User: I want to learn what makes a small binder better against one target, the invasion associated locus B family protein from Frigidibacter. The sequence may be one domain of it.
Target sequence: MPVIPTTLRAAILILACSTAAPAQEAADPPQPQPPLWIIACSNETDPDELLCEVSQSIVMTAQNGQSQRVATLSFARAAGQADTQAFLALPLEVSLTEQAQIAVDGTERATFAWQSCDSSSCYATADVDEAWMAAMRAGTEMTAQFKARDQRDVSFAFQLRDFLRTEQMLP
The binder is a 70-residue minibinder.
Starting binder sequence: MEKYLRVEIDEETGEFEEVPLKEIKTYSGLAEVIKELIKSPRFVVEVSVAGDPDNDKIIEIILKALRRLQ

Modelled complex:
């Protein structure tokens, strides 16, 4: 086995299995389904505190086949704690004067507060209350709505498939 | 399709190790494997959740093992 020098970071990637959806009522055609959720755990901030998150990204593919991640929604919890914080990374060129709104299946659940932008994204956070968590566990689609800098309304849709199952796996 | 536990072992170079999930036999064995791959007291570990629920128990064992390493 290789001798591994000190590492500050580890990434676990479980390769997605292609699945067909046979023996169900008529539905979308069978096709490979990439994983929707990534679980990440880290103690980089505090070696005595494991912080775990589940995240979903939206990726846009250009006509030339290149892909770009344009939004990431994450939910983080320290191991053994009940409080959950949400993080949203959105593209540049957003209007920071209006908060991003979250709806689950058309019902408003939360408002994200802008924190900062860097050269890649603008970041916002929200606390997740019990009503929002319950809606996500039972829901189908969650939308983030915000204003672009030119005042256009923009909406990204996140799919809640497997959210309940994934969130319940957190320690 | 082979499923792997992927661990980044050098943040600066992006070097990583992959451990086939089929080689993980017990909870104690999993924790020992992760401990050998992660020799730093600080780490980041990511797990992709596929649409296949057969892996859920293995993922839960991985996450519990990470909790014991801190």
């Amino acid at each position: 086995m290789p001798v591994i020098p000190t590492t500050l970071r580890a990434a676990i990637l479980i390769l997605a299995c292609s699945t067909a959806a046979p023996a169900q009522e008529a539905a979308d055609p069978p096709q490979p389904q990439p994983p929707l959720w990534i679980i990440a755990c880290s103690n980089e901030t505090d070696p005595d505190e494991l912080l775990c998150e589940v995240s979903q990204s939206i990726v846009m593919t250009a006509q030339n086949g290149q892909s770009q991640r344009v939004a990431t929604l994450s939910f983080a919890r320290a191991a053994g704690q009940a409080d959950t914080q949400a993080f949203l990374a959105l593209p540049l060129e957003v209007s920071l004067t209006e908060q991003a709104q979250i709806a689950v299946d058309g019902t408003e659940r939360a408002t994200f507060a802008w924190q900062s932008c860097d050269s890649s994204s603008c970041y916002a956070t929200a606390d997740v209350d019990e009503a929002w968590m319950a809606a996500m566990r039972a829901g189908t689609e969650m939308t983030a709505q915000f204003k672009a800098r030119d005042q256009r309304d923009v909406s990204f849709a996140f799919q809640l498939r497997d959210f309940l199952r994934t969130e319940q796996m957190l320690p | 399709m082979e499923k792997y536990l992927r661990v980044e072992i050098d943040e600066e170079t992006g070097e990583f190790e992959e451990v086939p999930l089929k080689e993980i036999k017990t909870y104690s064995g999993l924790a020992e494997v992760i401990k050998e791959l992660i020799k730093s007291p600080r780490f980041v570990v990511e797990v992709s959740v596929a649409g296949d629920p057969d892996n859920d128990k293995i993922i839960e064992i991985i996450l519990k093992a990470l909790r014991r390493l801190q």
How does the starting design sit?

Advisor: First, a caution: nothing here was measured at the bench, so every structure and every binding effect is a computed prediction.

In the model, binder strand 3 and its flanking loops, residues 41 to 50, run along the target's 35–44 stretch. The backbones of F43, V45, V47 and V49 pair with target N43, C41, I39 and W37. R42 reaches target E44. Helix 3 covers the target's C-terminal part: D56 forms a salt bridge with target R165, while I59, E60 and L63 rest against target M169. At the binder's end, Q70 meets target E49 and L50.

User: Take D10L. Should I prioritize it when choosing which binders to make?

Advisor: D10 is in a loop and has no steady target contact. There is no particular reason to prioritize D10L; predicted binding is about unchanged, so the starting design stays the best. L10 now rests against target E44, but the pose shifts, and V44 and S48 lose contacts with target E44 and P35. A likely reason is that greasy leucine gains little from a charged glutamate.

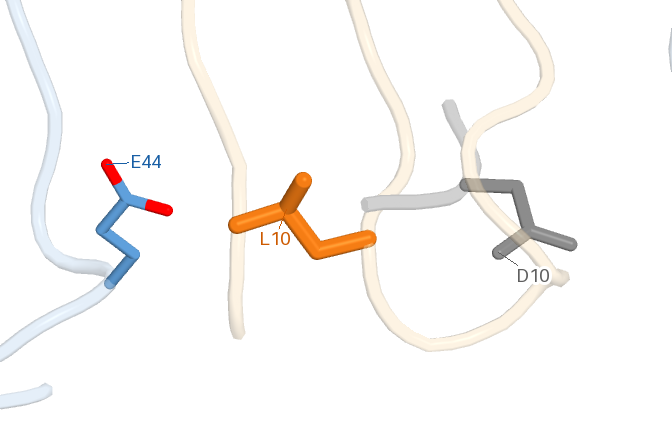
D10L near target E44, with the old side chain in gray, the new one in orange and the target residue in blue. Each close-up shows one of several predicted models, with close polar atoms joined by dashes; the discussion ignores those that don't recur across predictions.

User: With L37A, is binding to the target tightened or loosened?

Advisor: L37 lies on helix 2, away from the target. Loosened, by the prediction, and plainly so; the substitution is dropped. The model cannot place A37 with confidence. Since L37 touches nothing on the target, the effect is probably indirect: alanine is much smaller and may leave the binder's own packing less well filled.

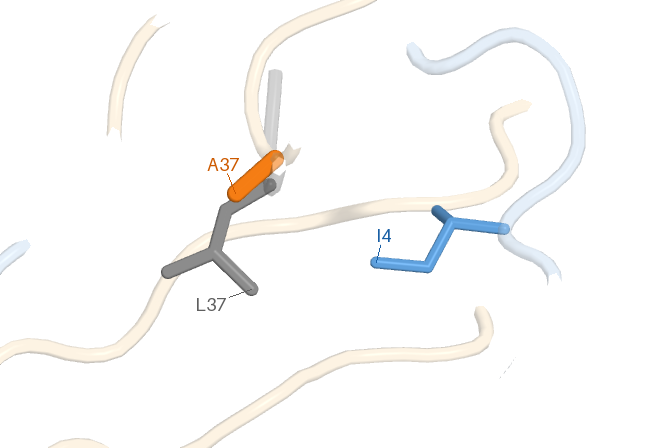
L37A laid onto the earlier design's pose, with target I4 drawn.

User: Back to position 10, now with D10E. Does it improve binding compared with the best design so far?

Advisor: The aspartate has no steady partner on the target, and glutamate keeps its charge on a slightly longer chain. Yes, binding is predicted to improve, and D10E is carried forward. E10 makes no steady contact either. The pose shifts, and R67 on helix 3 now rests against target A79. That is a small change, and the contacts don't really explain the gain.

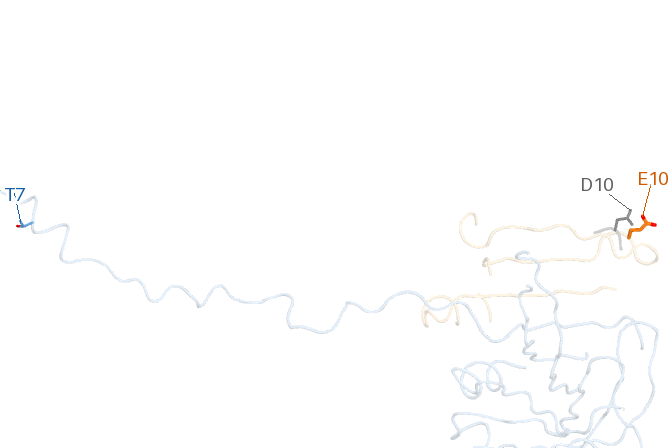
D10E, with target T7 drawn.

User: Would the Q70L variant bind the target less well than the best design so far?

Advisor: Q70 is in the C-terminal loop, where its side chain hydrogen-bonds to the backbone of target E49 and rests against target L50. No, it is expected to bind about as well, so Q70 is kept. L70 touches target N43, E49 and L50, but the hydrogen bond is gone, and E60 loses target M169. Greasy contact probably makes up for the lost polar one.

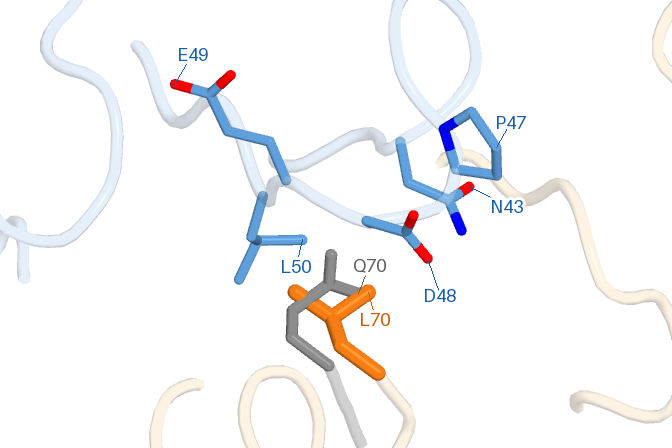
Q70L, with target N43, P47, D48, E49 and L50 drawn.

User: Now a double substitution, F43Y with A50M. Should it be prioritized?

Advisor: F43 is on strand 3, its backbone bonded to target S42 and N43 and its ring against target N43 and L50. A50, in the loop after the strand, only grazes target P35. No, deprioritize the pair; predicted binding falls by a wide margin, and the best design is unchanged. Neither new side chain is placed with confidence. Both are larger than what they replace, but this design alone can't say which one does the harm.

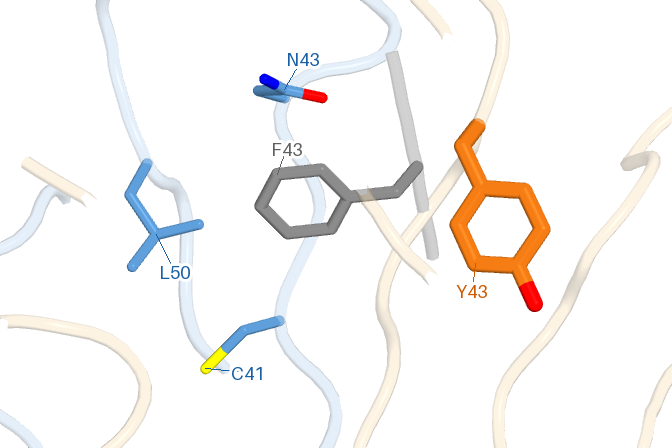
F43Y laid onto the earlier design's pose, with target C41, N43 and L50 drawn.

User: Then try A50M alone. Is binding tightened or loosened?

Advisor: The starting point is the same: a small alanine with slight contact to target P35. Loosened, and again by a large predicted margin, so A50 stays. The model finds no reliable placement for M50. The likely reason is size, since methionine is far bulkier than alanine at a spot close to the target. This substitution is enough to account for the previous loss, which leaves F43Y unjudged.

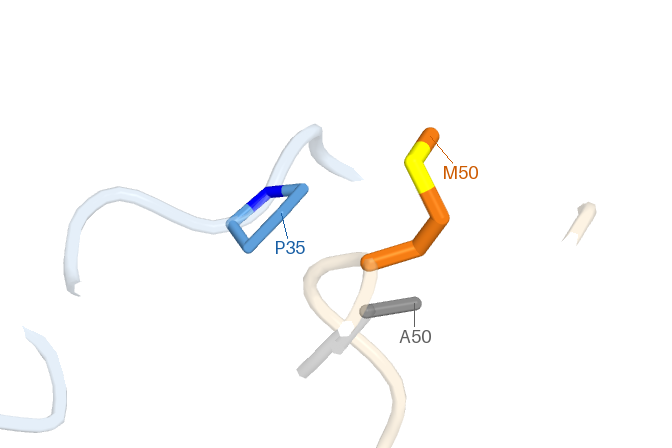
A50M laid onto the earlier design's pose, with target P35 drawn.

User: What about D56E with R67K? Does that pair improve on the best design so far?

Advisor: Both are on helix 3. D56 forms a salt bridge with target R165 and also lies against target M169; R67 rests against target A79. No, binding is predicted to decline sharply, and the pair is set aside. Neither E56 nor K67 is placed with confidence. Both substitutions keep the charge, so charge alone doesn't explain the loss. Glutamate's extra length may upset the contact with R165, but the two changes aren't separated.

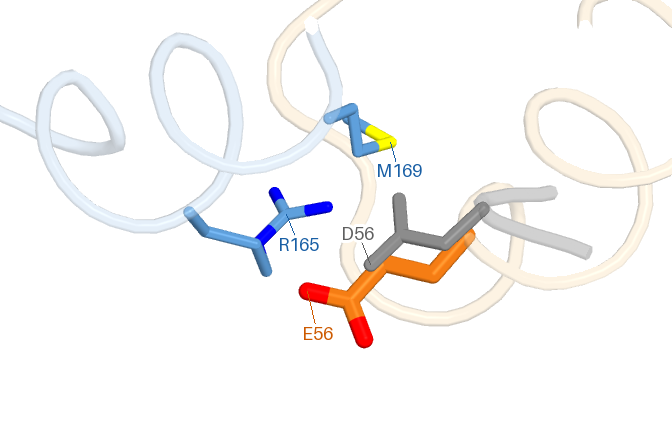
D56E laid onto the earlier design's pose, with target R165 and M169 drawn.

User: Would the E46F variant bind less well than the best design so far?

Advisor: E46 sits on strand 3, against target A40. Yes, less well, according to the prediction, so E46 remains. F46 still touches A40, and V49 gains target T166, but the whole pose shifts. Perhaps the large ring can only be fitted by moving the binder, at a cost the added contact doesn't repay.

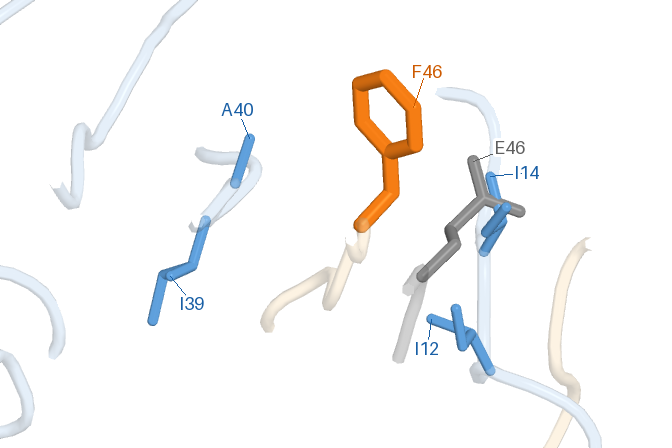
E46F, with target I12, I14, I39 and A40 drawn.

User: Should I prioritize P41Y with Q70F?

Advisor: P41, in the loop before strand 3, has a backbone hydrogen bond to target N43. Q70 bonds to the backbone of target E49 and touches target L50. No, deprioritize the pair; binding is predicted to fall heavily, and the best design stands. Neither aromatic side chain is placed with confidence. Both are much bulkier than the originals, which may be the trouble, but the blame can't be divided between them.

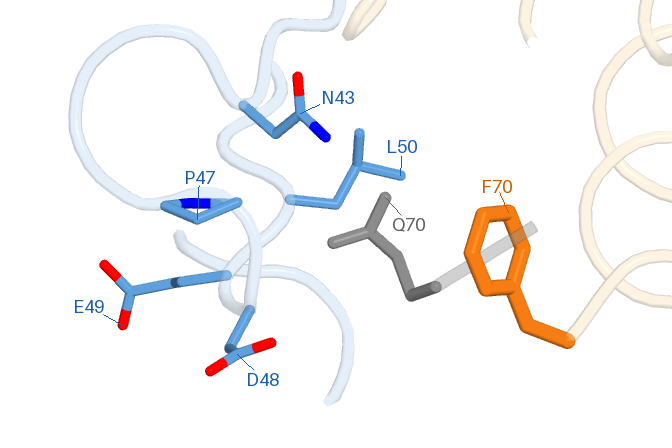
Q70F laid onto the earlier design's pose, with target N43, P47, D48, E49 and L50 drawn.

User: With K3Q, is binding tightened or loosened?

Advisor: K3 is in a loop near the N-terminus, with no steady target contact. Tightened, and by a large predicted margin; K3Q is carried forward. Q3 touches nothing on the target either. Elsewhere, V49 gains target M169 and the backbone of D52 gains a hydrogen bond to target R165, while D56 keeps its salt bridge but loses some contact with R165, and L63 loses M169. These mixed changes don't account for so large a gain.

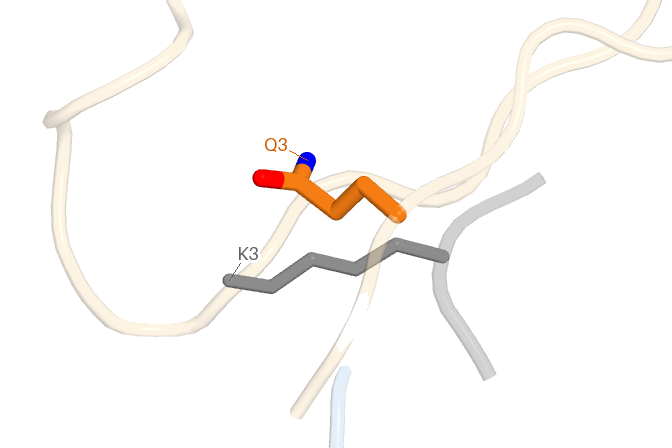
K3Q, with no target residue close enough to be drawn.

User: Next, V49I with D56K. Does this version improve binding?

Advisor: V49 pairs through its backbone with target W37 and rests against target W37, I39, T166 and M169. D56 holds its salt bridge with target R165 and touches M169. No, binding is predicted to decline by a wide margin, and both residues are kept. I49 and K56 make only faint contacts, and the backbone bonds from A50 and D52 to R165 disappear. Lysine puts a positive charge where a negative one had faced arginine, a likely part of the loss; the share due to V49I is unknown.

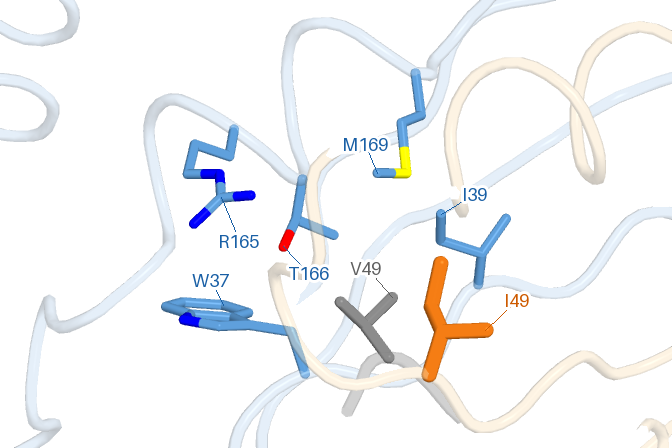
V49I, with target W37, I39, R165, T166 and M169 drawn.

User: Would V44F bind less well than the best design so far?

Advisor: V44 is on strand 3, against target S42 and E44. Yes, less well, by the prediction, and V44 is retained. F44 sits against target A40 and S42 and gives up E44, while D52 loses its bond to target R165. The ring is probably too large to settle where valine did.

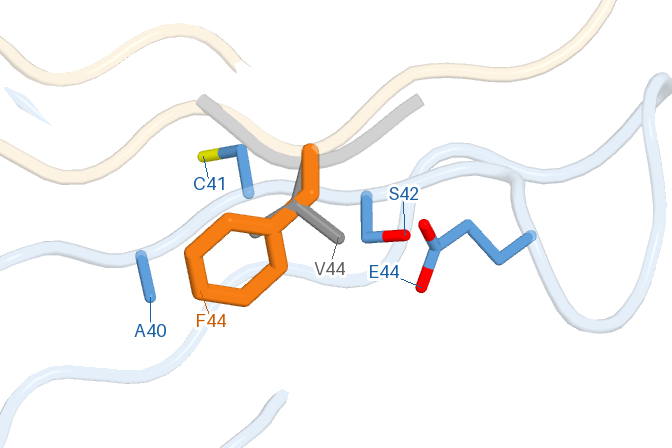
V44F, with target A40, C41, S42 and E44 drawn.

User: And V44I with R67A? Should that design be prioritized?

Advisor: V44 touches target S42 and E44, and R67 rests against target A79. Yes, prioritize it; predicted binding rises, and both substitutions are carried forward. I44 keeps both of valine's contacts, A67 now meets target P171, L63 reaches target C41, and Q70 bonds to target N43. Isoleucine may help by adding a little greasy surface without giving up its neighbors, but the gain belongs to the pair.

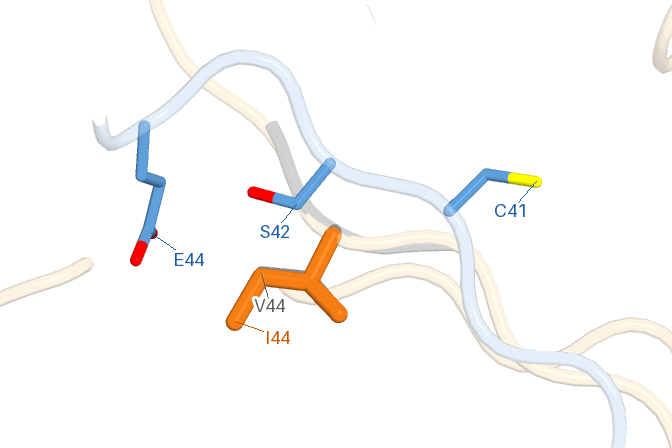
V44I, with target C41, S42 and E44 drawn.

User: With S48P and A50G together, is binding tightened or loosened?

Advisor: S48, on strand 3, lies against target P35; the backbone of A50 hydrogen-bonds to target R165. Loosened, by the prediction, so neither is adopted. P48 still touches P35, and G51 gains a backbone pairing with target Q33, but the bonds from positions 50 and 52 to R165 are lost, as are contacts from I59 and L63. Proline stiffens a chain and glycine loosens it, so the backbone may no longer hold its line; which matters more isn't shown.

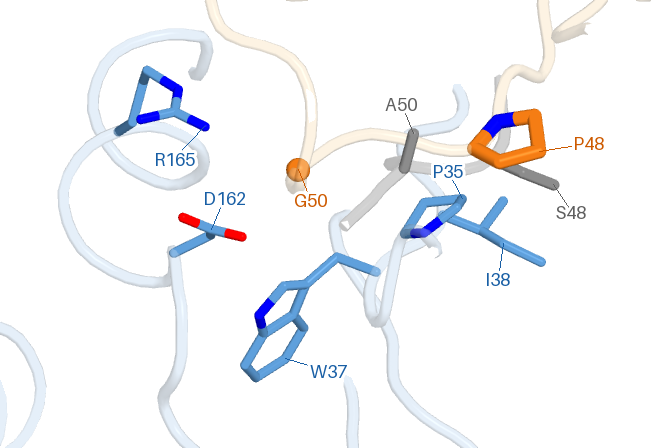
S48P and A50G, with target P35, W37, I38, D162 and R165 drawn.

User: Does M1S with V47Y improve on the best design so far?

Advisor: M1 has no steady target contact. V47, on strand 3, pairs through its backbone with target I39. No, predicted binding is on a par, and the best design is unchanged. Y47 keeps the pairing and adds target M169, and the side chain of K64 bonds to the backbone of target Q168. However, A50 and D52 lose their bonds to target R165, and R42 loses target P47. Gains and losses plausibly cancel.

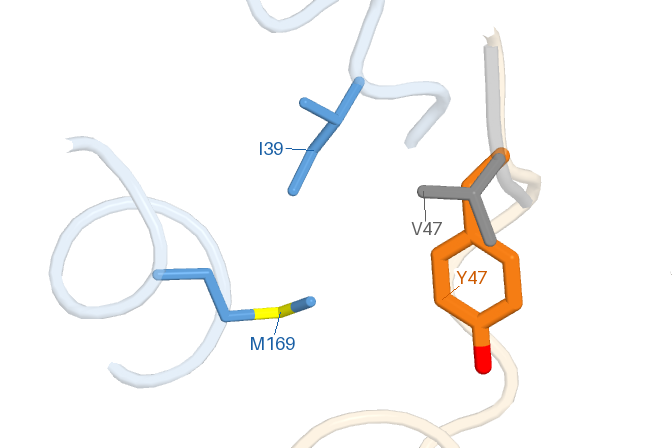
V47Y in the design with M1S, with target I39 and M169 drawn.

User: Would V47Y with E60K bind less well?

Advisor: V47 again starts with its backbone pairing to target I39, and E60 on helix 3 lies against target M169. No, it is predicted to bind better, and both substitutions are carried forward. Y47 keeps the pairing and spreads over I39 and M169, while K60 still touches M169. R42 now forms a salt bridge with target E44, and the binder's E11 no longer crowds that like charge. Tyrosine's broad ring probably covers more greasy surface, though the credit is shared with E60K.

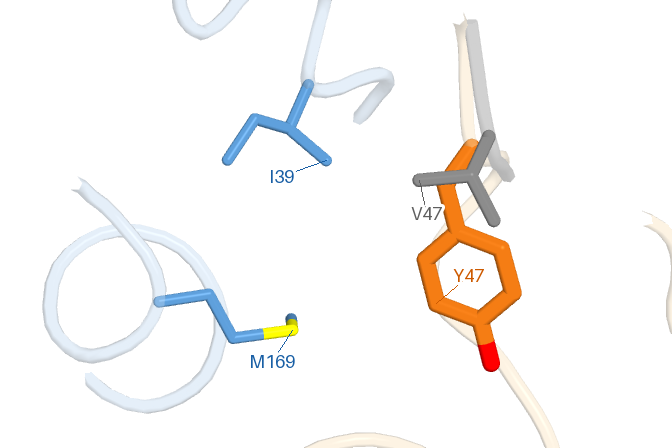
V47Y in the design with E60K, with target I39 and M169 drawn.

User: Should I prioritize M1S with S48P?

Advisor: M1 is free of the target, and S48 touches target P35. No, deprioritize it; predicted binding falls, and both original residues stay. P48 still meets P35 and V49 gains target W37 and I39, but V45 loses target C41, L63 loses I39 and L66 loses target L50. Proline has no backbone N–H to offer and fits strands poorly, a plausible cause, though M1S came with it.

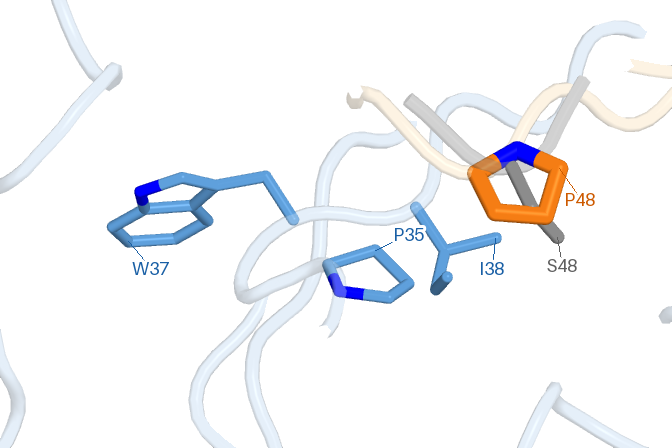
S48P, with target P35, W37 and I38 drawn.

User: Which design is the best overall, then?

Advisor: The one with V47Y and E60K, which also carries D10E, K3Q, V44I and R67A. It is predicted to bind far better than the starting design, and its modelled interface is confident.
Final binder sequence: MEQYLRVEIEEETGEFEEVPLKEIKTYSGLAEVIKELIKSPRFIVEYSVAGDPDNDKIIKIILKALARLQ

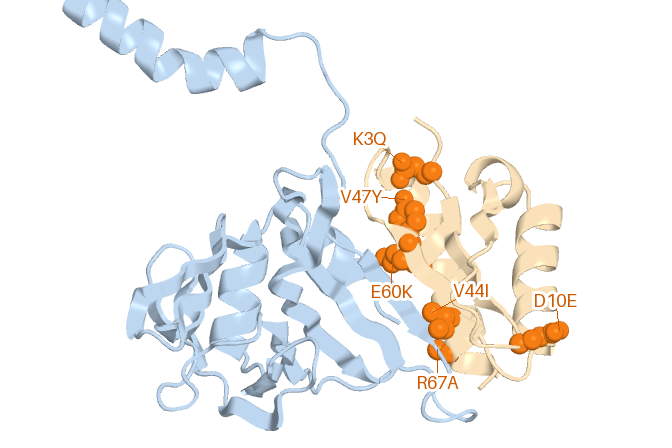
The whole final complex, target pale blue and binder pale orange, with the side chains that differ from the start as orange spheres.

User: What does this target want from a binder?

Advisor: The predictions favor a strand, residues 43 to 49, paired with the target's exposed backbone from W37 to N43, and a helix lying over R165, M169 and P171.

Along the strand, position 44 favors a mid-sized greasy side chain: isoleucine came with a gain, shared with R67A, while phenylalanine alone lost. Position 47 accepts tyrosine, which reaches I39 and M169; it was level in one pair and better in another. Glutamate is favored over phenylalanine at 46. Serine looks safer than proline at 48, since both pairs with proline lost. R42, never varied, offers a positive charge to the target's E44.

Position 50 favors alanine. Methionine there is costly by itself, and glycine lost in company with S48P. On the helix, keep aspartate at 56 to face R165: glutamate and lysine both came with large losses, though each had a partner. Position 60 can carry lysine against M169, and 67 can be alanine. Position 70 tolerates glutamine or leucine; phenylalanine is doubtful, having failed alongside P41Y.

Avoid, then, bulk at position 50 and a lost or reversed charge opposite R165. Look beyond the contact surface too: L37A hurts, while D10E and K3Q help, and none of the three residues steadily touches the target. The contacts don't explain those two gains, so treat them as observations about this binder, not as rules.